User: How does this 70-residue minibinder sit on its target, a Mycobacteriaceae anti-sigma factor antagonist?

Target: MVFGLQRKPDGGERAGRLRAVVEQRGSACLVHAQGAVDAANLGVWHGLVAGAAAGTTAPGPLIVDAGGLEFMGVGAFAVLLEESARCRARGITLHLVSSQPVVARVVAATGLERDLAFSPTVDEALAAAPLRADIDHHG

Starting binder: PPPFTPAEIRELLREVRAVARKRGMTPRELLALAEENEAALELLFPGVSPATRRRFLRGLIRLIDEEEAA

Structure prediction before any mutation:
């Protein structure tokens, strides 16, 4: 976060606080999100993630790359939780990617790793997609 | 790992705080209500099922309780 810099008005093509690029690689679907997710655009976030999930073929994964997001509010995580559960029912792992320490801490503190695969980079998410934690068998 | 700072907790819960303020309750009270009340859950997290949300809500309450205890 760059604090103290003047917030710039819209100067590019289209103004938007949330944008995404969707990419297909075999059965994997990658959503590269940019900007921020908050209450004002939560519906757009939900539609983006749900749409990408609908277009993902089992076994996936569906990789939500949030590395370009400056902010993720609680609602953004709740959407990922819901879509992760829906994807799991279809044999698809939804994988959250972010290198921001606060995101990793939220995942750890709320126990989200039981419901939402998490990696710091897309490369690690792609490498870890077929892994299963033994926790599911113990729990 | 270090505990969350007040600023980090405030930012994380910004959306919950906004709804709670509008309803005249604390964020903790609203989350506790949402854990047991489907309408409150829908208010906070539109389109997310109760089953999926409850574990997350318990985690958020725990986070608030741990911050207050520190």
């Amino acid at each position: 976060m760059v604090f103290g810099l003047q917030r710039k008005p819209d100067g590019g093509e289209r103004a938007g606080r949330l944008r995404a690029v969707v990419e297909q690689r075999g059965s994997a679907c990658l959503v590269h999100a940019q900007g921020a997710v908050d209450a004002a655009n939560l519906g757009v976030w939900h539609g983006l993630v749900a749409g990408a999930a609908a277009g993902t073929t089992a076994p996936g994964p569906l990789i939500v790359d949030a590395g370009g997001l400056e902010f993720m509010g609680v609602g953004a995580f709740a959407v990922l939780l819901e879509e992760s559960a829906r994807c799991r029912a279809r044999g698809i792992t939804l994988h959250l990617v972010s290198s921001q320490p606060v995101v990793a801490r939220v995942v750890a503190a709320t126990g989200l790793e039981r419901d939402l695969a998490f990696s710091p980079t897309v490369d690690e998410a792609l490498a870890a997609a077929p892994l299963r934690a033994d926790i599911d068998h113990h729990g | 790992p270090p505990p969350f700072t007040p600023a980090e907790i405030r930012e994380l819960l910004r959306e919950v705080r906004a709804v709670a303020r509008k309803r005249g309750m604390t964020p903790r009270e609203l989350l506790a209500l949402a854990e047991e009340n489907e309408a409150a859950l829908e208010l906070l997290f539109p389109g997310v099922s109760p089953a999926t949300r409850r574990r997350f809500l318990r985690g958020l309450i725990r986070l608030i309780d741990e911050e207050e205890a520190a």

Reply: Its first and fourth helices and nearby loops cover a mostly helical patch. Binder Phe4, Leu12, Phe45 and Phe56 meet hydrophobic target residues, including Val74, Ala78 and Val106, while binder Glu8 and Arg55 form salt bridges. Every structure and outcome here is computed, with no binding measurements behind it.

User: How would binding shift if the binder took on L12I and E15K?

Reply: It is predicted to weaken. In the parent, Leu12 touches target Val74 and Val106, and Glu15 hydrogen-bonds to the backbone of target Ala39, Val74 and Gly75. The mutant has no reliable pose, perhaps because lysine cannot accept those bonds.

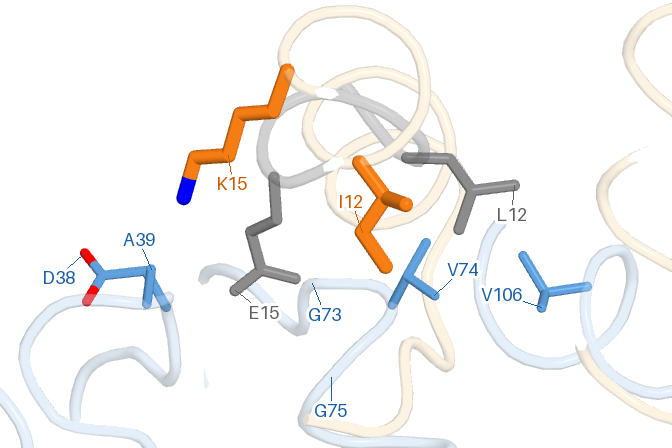
E15K and L12I overlaid on the parent's pose near target Ala39, Val74 and Val106, with old side chains gray, new ones orange and target residues blue. In every panel, a dashed line is a polar contact in that particular model; the text goes by what most predictions agree on, which may be fewer bonds.

User: Briefly: R14N with V48K, and binding?

Reply: They impair predicted binding. Binder Arg14 only grazes target Asp38, while Val48 rests against target Ala78 and Glu82. Lysine may suit that partly nonpolar spot poorly, but the mutant's placement is uncertain.

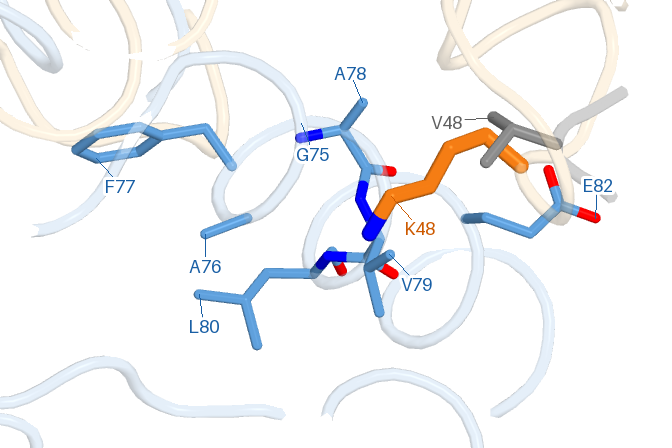
V48K overlaid on the parent's pose near target Ala78, Val79 and Glu82.

User: Are F4Y, L12M and L60V likely to make the binder stickier?

Reply: No, it is predicted to be less sticky. The parent's Phe4 and Leu12 share target Val106, and its Leu60 brushes target Val74 and Thr110. Even these conservative swaps leave no dependable pose, and none can be blamed alone.

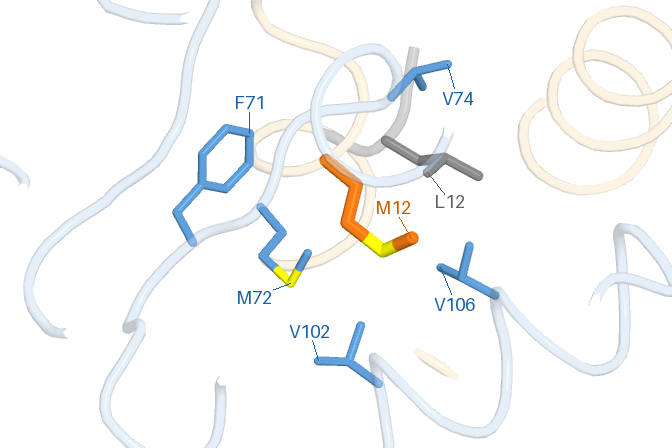
L12M near target Val74, Val102 and Val106.

User: How does the E15R, G59D, L63I mutant fare against the parent?

Reply: It fares worse in the predictions, with no settled pose. It replaces the binder's hydrogen-bonding Glu15, puts a charge near target Ala109 and Thr110, and reshapes binder Leu63, which leans on that alanine. Any of these could matter.

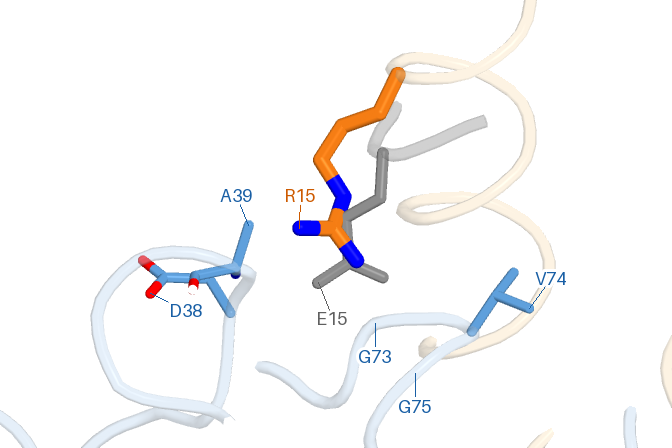
E15R overlaid on the parent's pose near target Ala39, Val74 and Gly75.

User: Is P3K, F4W, E15H better, worse or a tie?

Reply: Worse, as modelled. Binder Pro3 bonds through its backbone to target Arg105, which binder Phe4 also touches. Added charge and bulk may disturb this corner, but the Glu15 carboxylate goes too, and no clear pose emerges.

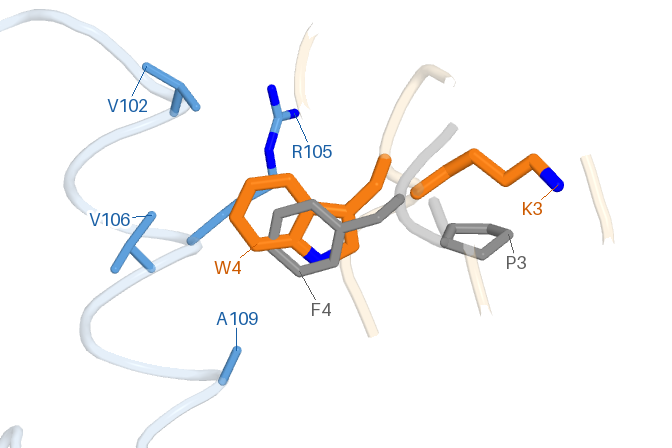
F4W and P3K near target Arg105, Val106 and Ala109.

User: How would binding shift with P3K and L63W?

Reply: The prediction is weaker binding, without a trustworthy pose. Lysine might be repelled by target Arg105, or tryptophan might crowd target Ala109 where leucine fits.

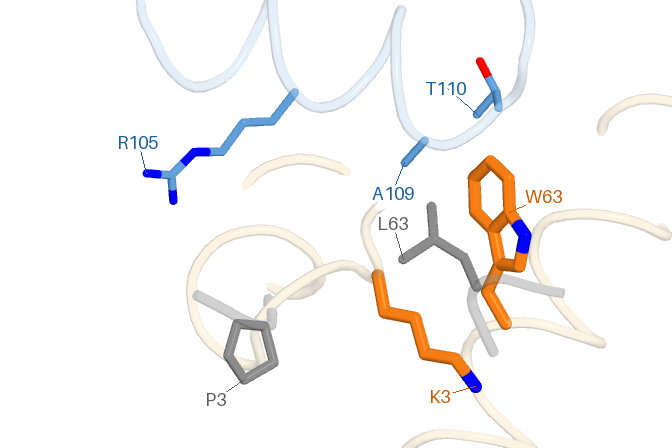
L63W and P3K near target Arg105, Ala109 and Thr110.

User: Briefly: E15Q alone?

Reply: It impairs predicted binding, and the binder no longer docks convincingly. Glutamine keeps glutamate's size but drops its charge, suggesting that the target backbone around Ala39, Val74 and Gly75 prefers a carboxylate.

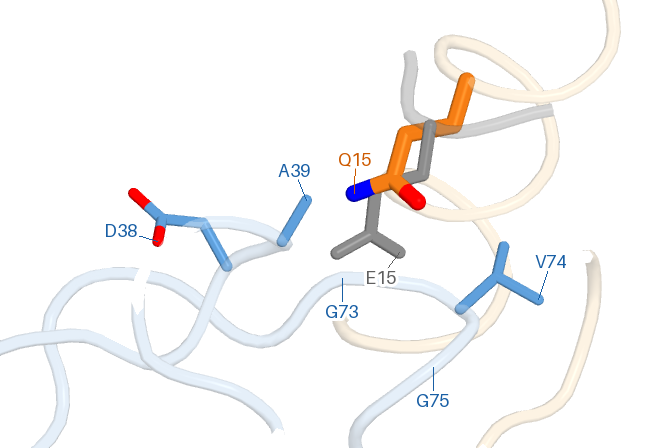
E15Q overlaid on the parent's pose near target Ala39, Val74 and Gly75.

User: Would E15A with R23Y make it stickier?

Reply: No, the computed binding is weaker. Binder Arg23 has no lasting target contact, so alanine's inability to make Glu15's side-chain hydrogen bonds is the likelier cause, though the mutant's pose is unresolved. The starting design remains the parent.

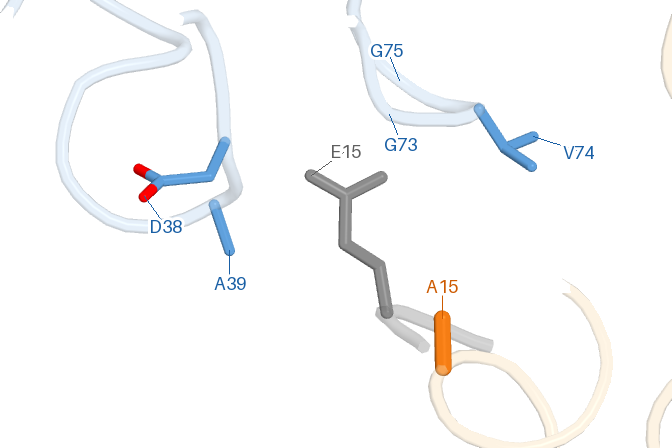
E15A overlaid on the parent's pose near target Ala39, Val74 and Gly75.

User: How does E15D fare?

Reply: Far better in the predictions, and it becomes the parent. Binder Asp15 keeps the backbone bond to target Ala39, gives up those to Val74 and Gly75, and touches target Asp38 despite their like charges.

The pose shifts: binder Arg14, Pro46 and Val48 reach target Phe71, Leu42 and Val79, respectively. Binder Thr52 leaves target Leu81, and binder Arg62 and Leu63 leave target Ala109. The shorter carboxylate may allow a better overall seating.

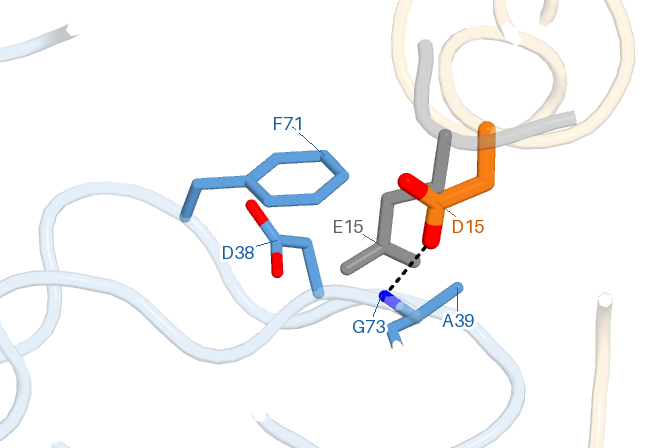
E15D near target Asp38, Ala39 and Phe71, with the old binder overlaid on the new pose.

User: Better, worse or tie for L43Y with R55K?

Reply: Far worse, as computed, with no credible pose. The parent's Leu43 skims target Ala39, and its Arg55 lies against target Leu81. Tyrosine's bulk or the loss of arginine's guanidinium could be responsible.

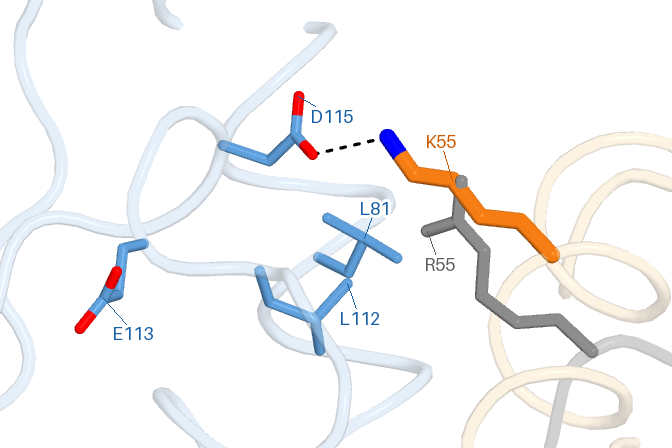
R55K near target Leu81, Leu112 and Asp115.

User: How would binding shift with P3H and F56Q?

Reply: It is predicted to weaken greatly. Binder Pro3 now hardly meets target Arg105, but Phe56 sits against target Val74, Phe77 and Ala78. Polar glutamine plausibly suits that greasy patch badly, although no firm pose confirms this.

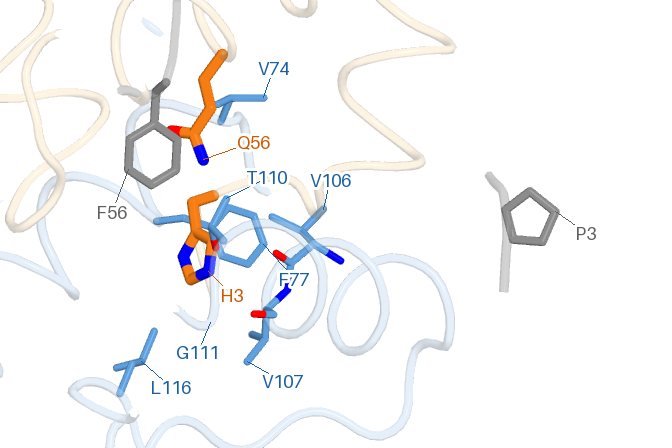
F56Q and P3H overlaid on the parent's pose, with target Val74, Phe77 and Val106.

User: Briefly: F56M with E67M?

Reply: They improve predicted binding, and both carry forward. Binder Met56 keeps target Phe77 and Ala78, trading Val74 for Leu81 and Leu112. Binder Thr52 regains target Leu81, while binder Leu12, Phe45 and Val48 lose target Val74, Gly75 and Ala78, respectively. Flexible, nonpolar methionine may fit this patch well. Binder position 67 makes no sustained contact either way, but an indirect contribution remains possible.

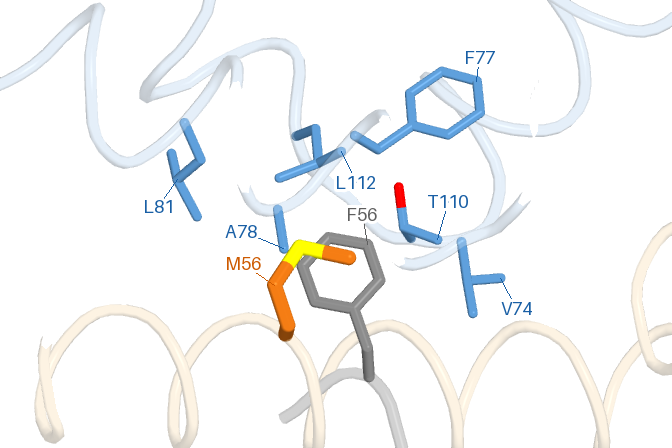
F56M near target Phe77, Ala78, Leu81 and Leu112.

User: Are R55D and L63R likely to make it stickier?

Reply: No, far less sticky by prediction, and its placement is unclear. The parent's Arg55 touches target Leu81, bonds to the backbone of Thr110 and Gly111, and forms a salt bridge with Asp115. Aspartate would probably repel that partner. L63R also puts a charge where leucine meets target Thr110.

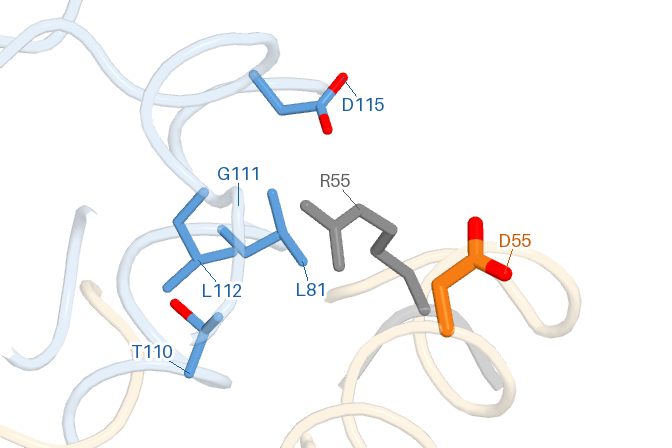
R55D overlaid on the parent's pose near target Thr110, Gly111 and Asp115.

User: How does G47T fare?

Reply: About equally in the predictions, so the parent stays. Glycine only grazes target His46, whereas threonine touches it and hydrogen-bonds to it. Binder Phe45 and Val48 also recover target Gly75 and Ala78. These contacts do not explain the tie.

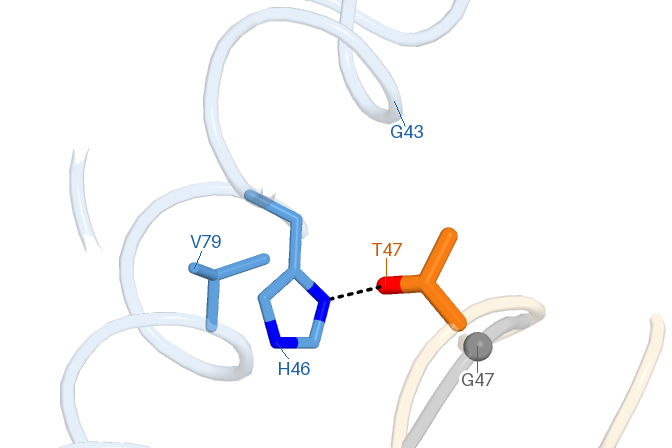
G47T near target Gly43, His46 and Val79.

User: Better, worse or tie for P2D, E11L and R14K?

Reply: Better, as modelled, and all three carry forward. Binder Asp2 makes a backbone hydrogen bond to target Arg105, where proline simply rested. Binder Leu11 keeps glutamate's contact with target Phe71, offering the ring a nonpolar partner. Binder position 14 moves from that ring to a salt bridge with target Asp38, perhaps offsetting the nearby binder Asp15. Binder Phe4 loses target Ala109. No mutation can be credited separately.

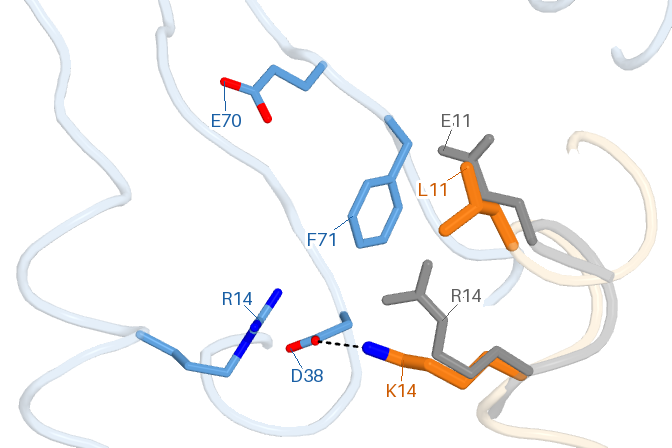
R14K and E11L near the target's Arg14, Asp38, Glu70 and Phe71.

User: How would binding shift with F45M and E66R?

Reply: It is predicted to weaken sharply. Binder Met45 touches target Val74 and Ala78 as phenylalanine does, and Arg66 settles against target Ala109, which glutamate only brushes. Binder Phe4 swaps target Val102 for Ala109, and binder Leu12 and Val48 gain target Phe77 and Ala78. However, binder Arg55 loses target Leu81 and its bond to Thr110. Those losses may contribute, but hardly explain so large a drop.

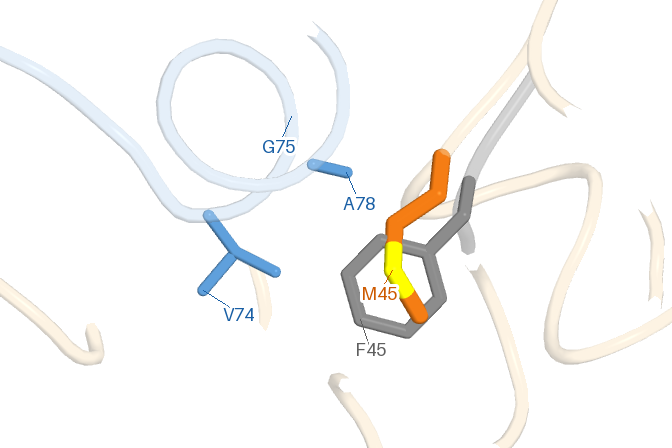
F45M near target Val74, Gly75 and Ala78.

User: Which design comes out best overall?

Reply: The one carrying P2D, E11L, R14K, E15D, F56M and E67M. It is predicted to bind far better than the start, with a confidently modelled interface.

Final binder: PDPFTPAEIRLLLKDVRAVARKRGMTPRELLALAEENEAALELLFPGVSPATRRRMLRGLIRLIDEMEAA

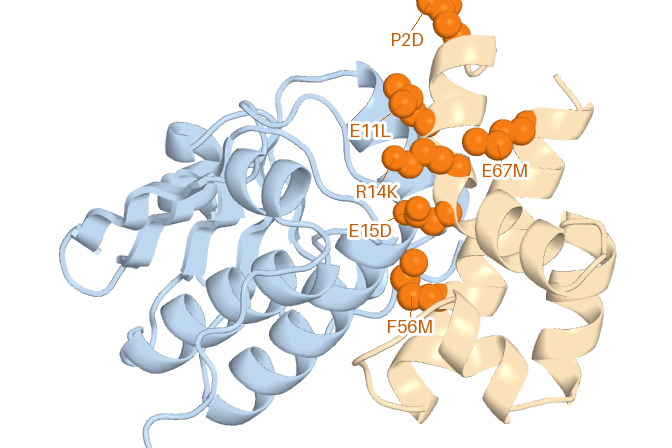
The final complex, with the target pale blue, the binder pale orange and side chains that differ from the start as orange spheres.

User: What does this target want from a binder?

Reply: The predictions most clearly favor a short carboxylate at binder position 15, beside the target's Ala39 backbone. They also favor nonpolar cover: binder Met56 on target Phe77, Leu81 and Leu112, Phe45 on Val74 and Ala78, Phe4 and Leu12 on Val106, and Leu11 on Phe71.

Around these, the favored design pairs binder Arg55 with target Asp115, Lys14 with Asp38, Glu8 with Arg105, and Ser49 and Thr52 with Glu82.

The predictions argue against neutral or positive side chains at binder position 15. More tentatively, since these mutations come in combinations, they argue against a polar residue at 56 and against replacing binder Phe4, Leu12, Phe45, Arg55 or Leu63.